# Shaping a helical minibinder against UPF0235 protein E3J70_07340

A valine on one strand of the target offered the starting binder both a backbone to hydrogen-bond with and a greasy side chain to lean on. The target was UPF0235 protein E3J70_07340, from a Candidatus Heimdallarchaeota archaeon, and the sequence used may be just one domain of it. The binder was a helical miniprotein of 78 residues. Every structure and outcome described here was computed, and none was measured.

Target sequence: MVLRDTISESENNVVLQLQVKPNSKKQEIIVDSFDKKITVFVKAQPDKGKANKELLKFMAKILEKTTSDISIVAGQTSRDKTIIVRNDSKQNVERKILEFERQ

Starting binder: SLEAEIREAAREWAEETLDEDEELNEDVLEQYFLFLRFLFEQVKEGGFDALGKFMDPDDVEVLTKKLARLLIAEAREQ

Modelled complex:
């Protein structure tokens, strides 16, 4: 699997590792299968309250979840963030990210 | 119980990592609980070295202490 080290699953929940880049011109998600990285670009300034809220809303849109299903659980002040997504599978999360990226 | 200890560790971690203006509601707390439970299983499978896959070194240092407490709690139930 292309994203094996970046996406983990436990008991119907998915743990994702993301690299977040604030101050971007537009929101995007890019999968680098060579480096096994998921990079998410957000428009908000690096004020972690604003960028984090935008990140969660954008990820919820990609994964077809609500923001109540997703939390940042590590890396609150770092560009290397870990989020958890409840009630999903690794395969479904990977599929939705790749489908969104290809648009 | 072990679950209660995991929930306590999760609340501690959430309080240590969330900003003052971020709300610790029941949904957020549940997700932190799920994360701590996930990490506990990772540590049981691969030792504390497994934590570095999911967080920066400063966070590893903090969470190692919490997860060690959970290992003790699990041993006491058995």

That valine was the target's Val73, in a site made largely of strands with loops and short helical stretches around them. The binder's second helix supplied most of the contacts, with the first and third helices also reaching the target. Each design was a single replacement in the current lead, meaning the best binder so far, and was compared with it.

## Design 1: Asp59→Glu

Under Asp59→Glu, interaction with the target was predicted to be strongly disfavoured. Asp59, in the binder's fourth helix, had only brushed the target's Ala74 and Gly75. The longer glutamate rested on Ala74 and hydrogen-bonded to the Gly75 backbone, and the binder's Asp56 no longer sat close to the like-charged target Asp80. These changes looked helpful, so the contacts did not explain the result. The starting binder remained the lead.

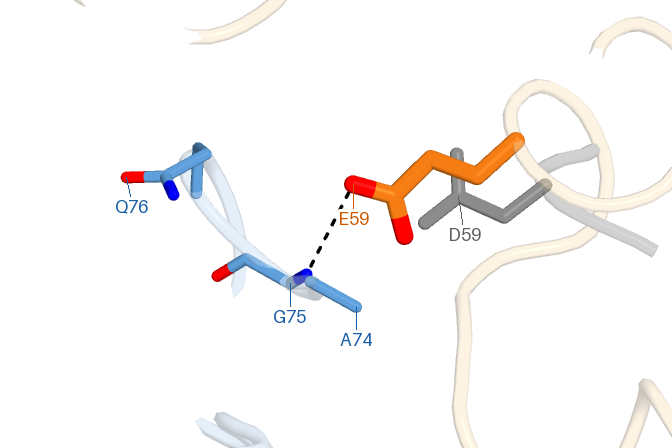
Asp59→Glu beside target Ala74, Gly75 and Gln76, with the old side chain gray, the new one orange and target residues blue. Throughout, dashed lines are the polar contacts of just the one model drawn; the text counts only contacts that most of the models share.

## Design 2: Arg37→Lys

The computed affinity of the Arg37→Lys variant seemed about the same as that of the current lead. Arg37, on the second helix, formed a salt bridge with Glu11 in a target loop, and lysine preserved it. The binder's Gln31 also picked up a hydrogen bond to the backbone of target Asp69. Either long, positive side chain apparently served here, and arginine stayed.

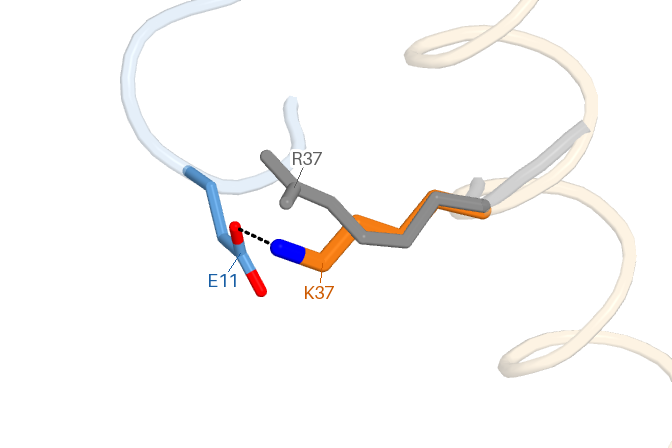
Arg37→Lys with target Glu11.

## Design 3: Asp27→Trp

Asp27→Trp, placed in the current lead, shifted predicted binding sharply for the worse. Asp27, early in the second helix, had been salt-bridged to the target's Arg86, whereas the variant could not be placed on the target with confidence. Tryptophan removed the negative charge and put a large ring system in a polar spot, and either could have been responsible.

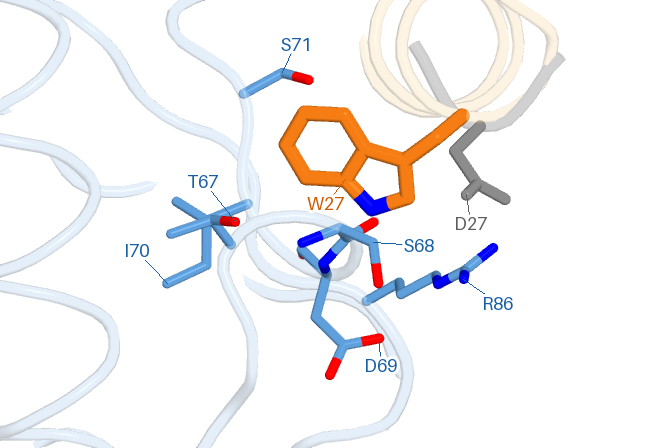
Asp27→Trp laid onto the earlier design's pose, with target Thr67 through Ser71 and Arg86.

## Design 4: Lys53→Leu

The modelled effect of Lys53→Leu was a large reduction in target engagement. Lys53, in the third helix, had hydrogen-bonded through its backbone to the target's Gln17. Leucine has the same backbone groups, yet no reliable binding mode emerged. The original contact therefore did not explain the loss, though the lysine's charge or flexibility may have mattered.

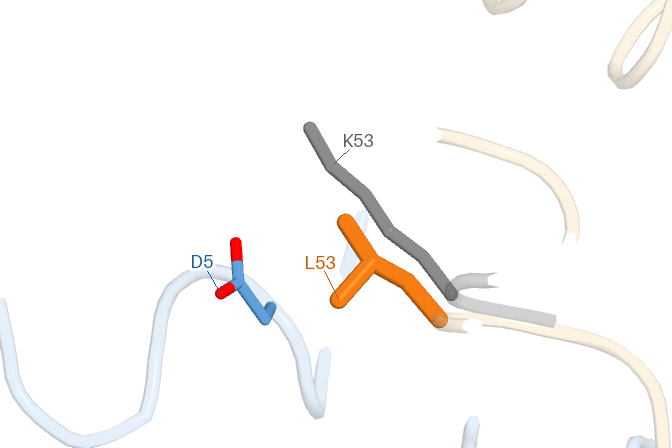
Lys53→Leu near target Asp5.

## Design 5: Trp13→Met

With Trp13→Met, the predicted interaction was heavily disfavoured. Trp13 reached from the first helix to hydrogen-bond with the backbone of the target's Val73, and with methionine the arrangement of the complex became uncertain. Methionine is hydrophobic but has neither the indole NH nor a rigid ring, which suggested that the position needed more than nonpolar bulk.

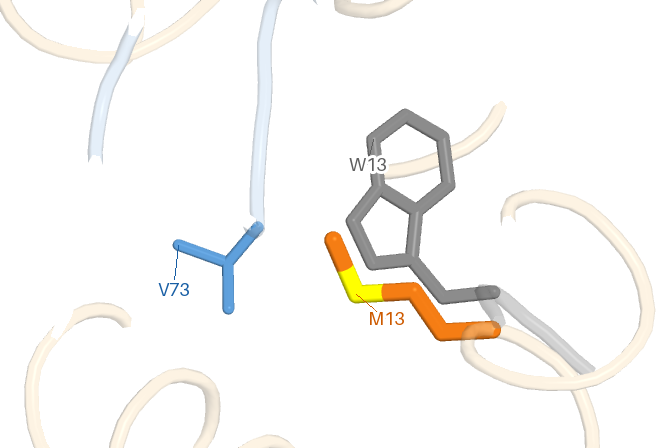
Trp13→Met with target Val73.

## Design 6: Leu34→Gln

The Leu34→Gln variant's expected affinity was far below that of the current lead. Leu34, midway along the second helix, had lain against the target's Asn13. An amide might seem a natural partner for asparagine, but the variant found no convincing position on the target. Leucine's compact, branched, nonpolar shape probably suited the space better.

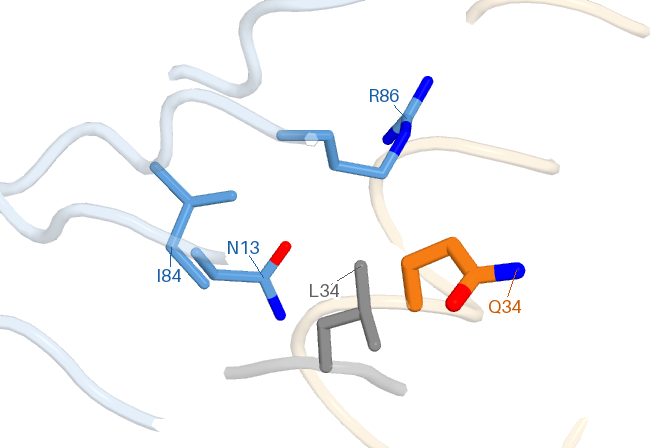
Leu34→Gln with target Asn13, Ile84 and Arg86.

## Design 7: Val28→Asn

Introducing Val28→Asn shifted modelled binding unfavourably. At this second-helix position, both residues merely grazed the target's Ser71, and the binder's Gln31 gained a hydrogen bond to the backbone of target Asp69. The contacts gave no reason for the decline. One possibility was that asparagine, polar and a poor helix former, supported the binder's own fold less well.

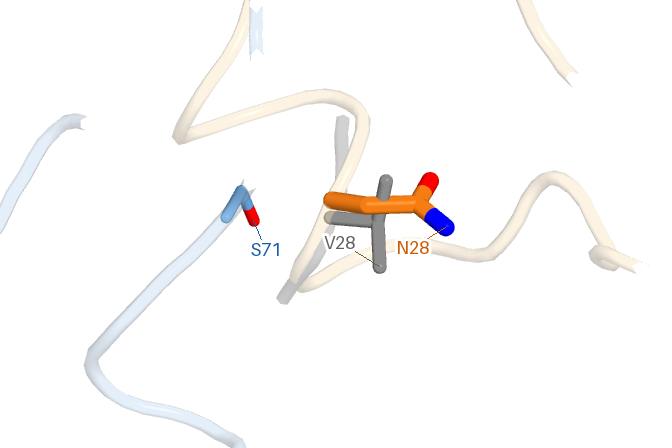
Val28→Asn beside target Ser71.

## Design 8: Phe35→Asn

Target engagement was computed to fall steeply with Phe35→Asn. From the second helix, the Phe35 ring had covered the target's Val73, Ala74 and Thr82, and the variant gave no trustworthy complex. Those strand residues present a largely nonpolar surface, which a small amide would be expected to bury poorly.

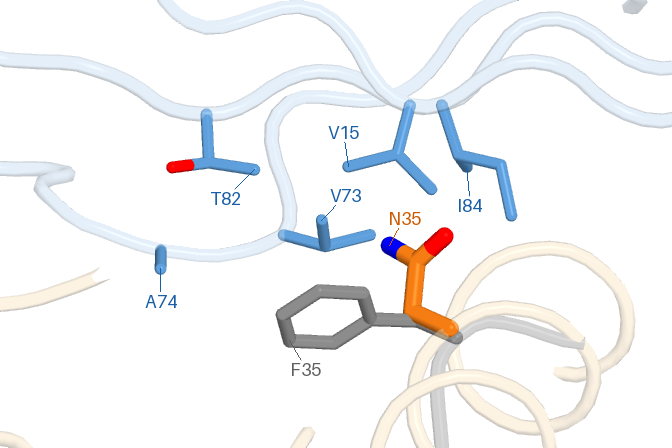
Phe35→Asn laid onto the earlier design's pose, with target Val15, Val73, Ala74, Thr82 and Ile84.

## Design 9: Arg37→Ser

Under Arg37→Ser, the modelled interaction was strongly disfavoured. Where arginine had paired with the target's Glu11, serine offered neither charge nor reach, and the binder's placement became doubtful. Together with the tolerated lysine, this pointed to the salt bridge as the useful feature of the position.

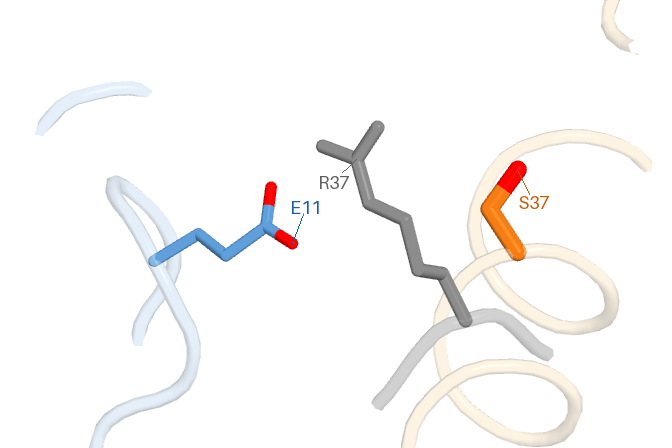
Arg37→Ser with target Glu11.

## Design 10: Tyr32→Asn

The Tyr32→Asn variant appeared to have much lower predicted affinity than the current lead. Tyr32, on the second helix, had stacked against the target's Val73 while hydrogen-bonding to the Ile72 backbone and to Gln76. With asparagine, no dependable complex was obtained. An amide can also make hydrogen bonds, but this one was probably too short to reach those partners and had no ring to cover the valine.

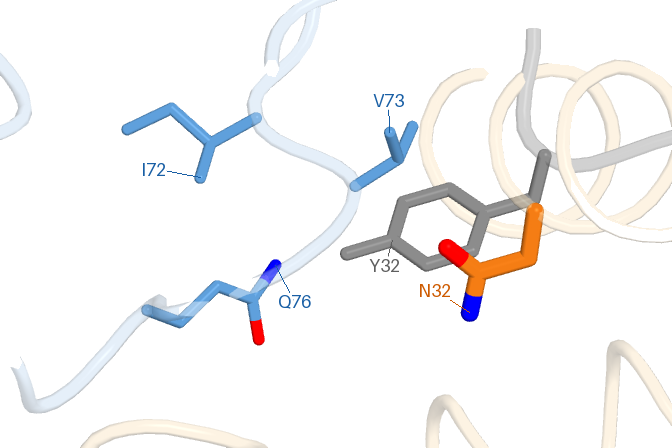
Tyr32→Asn with target Ile72, Val73 and Gln76.

## Design 11: Leu18→Ala

Leu18→Ala, placed in the current lead, shifted predicted binding favourably. The position lay in the loop after the first helix, and leucine and alanine alike made only glancing contact with the target's Gln76. The gains came from neighbouring binder residues: Thr17 hydrogen-bonded to Gln76, Asp19 hydrogen-bonded to the target's Asn52, and Asp21 formed a salt bridge with the target's Lys53.

Trimming the side chain may have let the loop settle where its polar groups could find partners. This variant became the current lead, and Ala18 was carried forward.

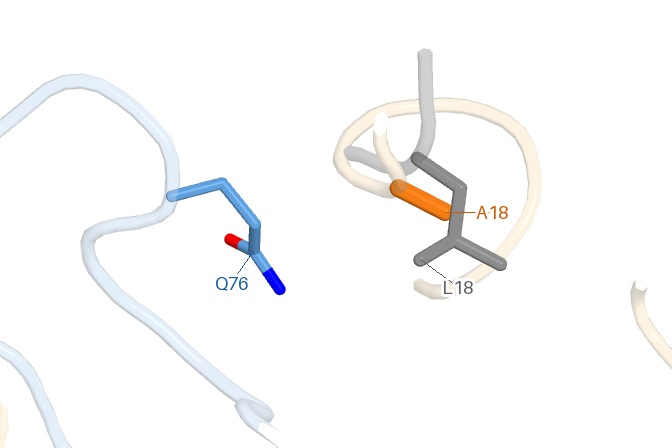
Leu18→Ala beside target Gln76.

## Design 12: Arg37→Met

Arg37→Met reduced computed target engagement relative to the new lead. The salt bridge to the target's Glu11 disappeared, and methionine made no lasting contact in its place. Farther away, the binder's Thr17 lost its hydrogen bond and packing with target Gln76. Methionine kept much of the length of lysine or arginine without the charge, so the series suggested that reach alone was insufficient.

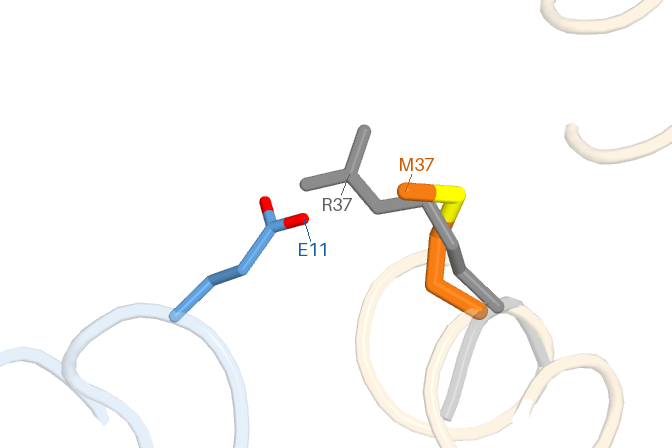
Arg37→Met with target Glu11.

## Design 13: Lys53→Val

With Lys53→Val in the binder, interaction was predicted to be greatly disfavoured. The lead had the backbone hydrogen bond from this position to the target's Gln17, while the variant could not be positioned reliably. Valine is a poor helix former, but helix-friendly leucine had fared badly too. The simpler inference was that a branched, uncharged side chain did not suit the position, although the backbone contact did not reveal why.

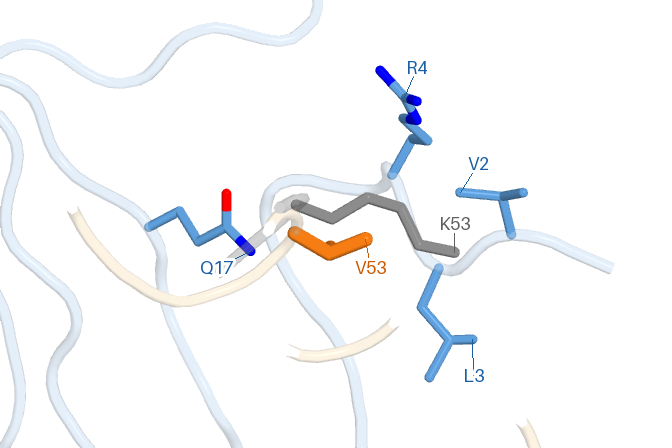
Lys53→Val with target Val2, Leu3, Arg4 and Gln17.

## Design 14: Phe54→Tyr

The modelled affinity of the Phe54→Tyr variant was roughly equal to that of the current lead. This third-helix residue kept its backbone hydrogen bond to the target's Thr82, and tyrosine added packing against Val15 and Gln17. There was apparently room for the hydroxyl, but the extra contact brought no clear benefit, and phenylalanine was retained.

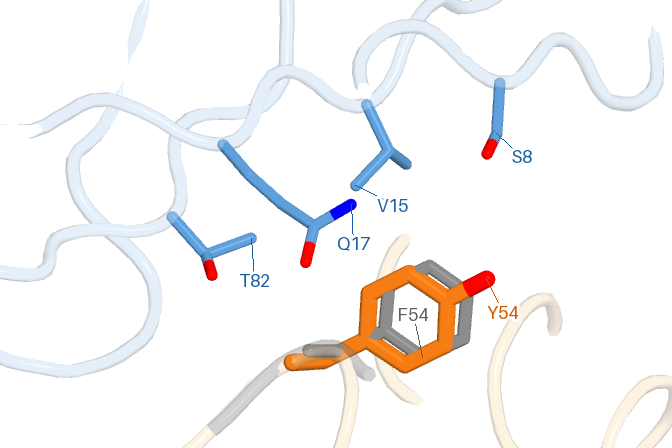
Phe54→Tyr with target Ser8, Val15, Gln17 and Thr82.

## Design 15: Leu34→Met

Putting Leu34→Met into the current lead moved predicted binding far in the unfavourable direction. In this lead, Leu34 touched the target's Asn13 and Ile84 only lightly, yet methionine left the binding mode unresolved. Such light contact hardly accounted for so large a loss. Since polar glutamine and nonpolar methionine had both fared badly, leucine's shape seemed to matter, perhaps also within the binder itself.

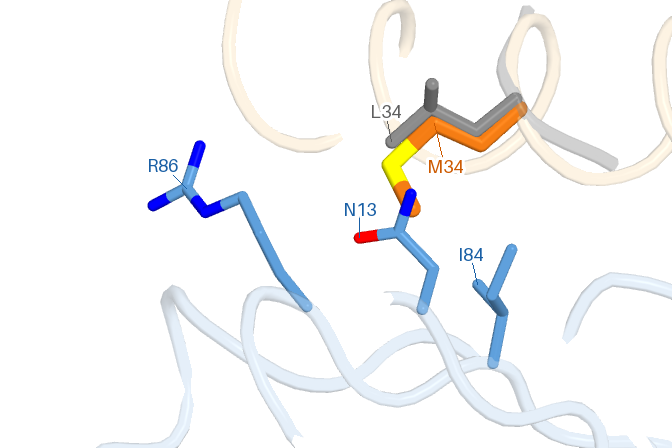
Leu34→Met laid onto the earlier design's pose, with target Asn13, Ile84 and Arg86.

## Design 16: Glu20→Ala

The computed effect of Glu20→Ala was a large drop in target engagement. Neither residue held a persistent target contact from this position in the loop between the first and second helices. The binder's Thr17 did lose its hydrogen bond to target Gln76, but that only partly explained a change of this size. Glutamate may have helped indirectly, through the loop's conformation or its overall negative charge.

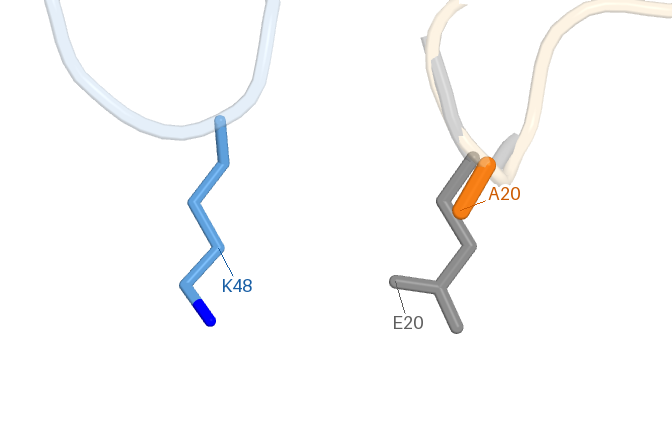
Glu20→Ala with target Lys48.

## Design 17: Gln31→Asn

Under Gln31→Asn, interaction with the target was predicted to be strongly favoured. From the second helix, Gln31 had hydrogen-bonded to the backbones of the target's Ser68 and Ser71 and to the Ser71 side chain, while lying against Asp69, Ile70, Ser71 and Ile84. Asparagine kept the bonds to the Ser68 backbone and Ser71 side chain, along with the packing on Ser71 and Ile84. It gave up the rest and added a hydrogen bond to Arg86.

Nearby, the binder's Asp27 gained contact with Ser68 and a backbone hydrogen bond to Arg86, while Phe35 drew away from target Ala74. The same amide on a shorter stalk plausibly let this end of the helix sit more snugly around Arg86. Asn31 was carried forward.

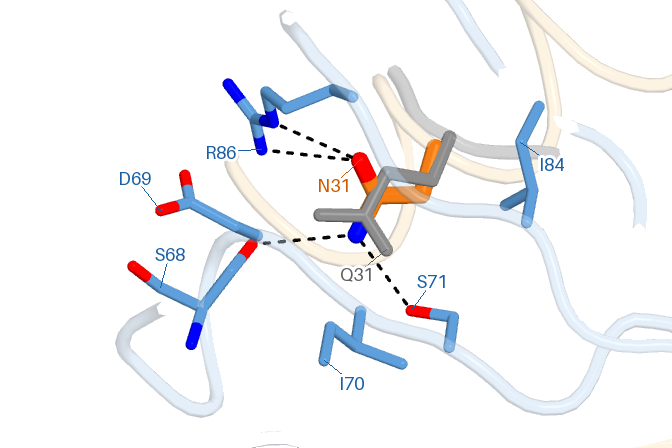
Gln31→Asn with target Ser68 through Ser71, Ile84 and Arg86.

## The final design

The best binder overall combined Leu18→Ala and Gln31→Asn. Its predicted binding was far better than that of the starting design, and its interface was modelled with confidence.

Final binder: SLEAEIREAAREWAEETADEDEELNEDVLENYFLFLRFLFEQVKEGGFDALGKFMDPDDVEVLTKKLARLLIAEAREQ

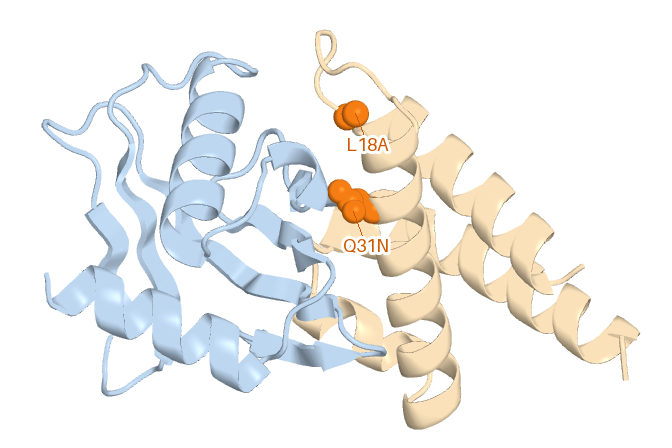
The whole final complex, with the target pale blue, the binder pale orange and the side chains that differ from the start as orange spheres.

## What this target wanted from a binder

The predictions favoured aromatic side chains around the target's Val73: Trp13 bonding to its backbone, Tyr32 combining ring contact with hydrogen bonds, and Phe35 covering Val15, Val73 and Thr82. The binder's Phe38 extended this surface over the target's Ser8, Ser10 and Val15, though it was never varied. Position 54 accepted phenylalanine or tyrosine.

Around those rings, the models preferred matched polar groups. These were Asp27 and the short amide of Asn31 at the target's Arg86, and arginine or lysine at position 37 for the target's Glu11. In the loop, they favoured a small residue at 18 with Glu20 retained, an arrangement in which Thr17, Asp19 and Asp21 engaged the target. The binder's Val28, Leu34, Lys53 and Asp59 were also best kept, for reasons their contacts left unclear.

The changes to avoid, on these predictions, were giving up the rings at 13, 32 or 35, removing the charge at 20, 27, 37 or 53, and assuming that a residue with little target contact was free to change.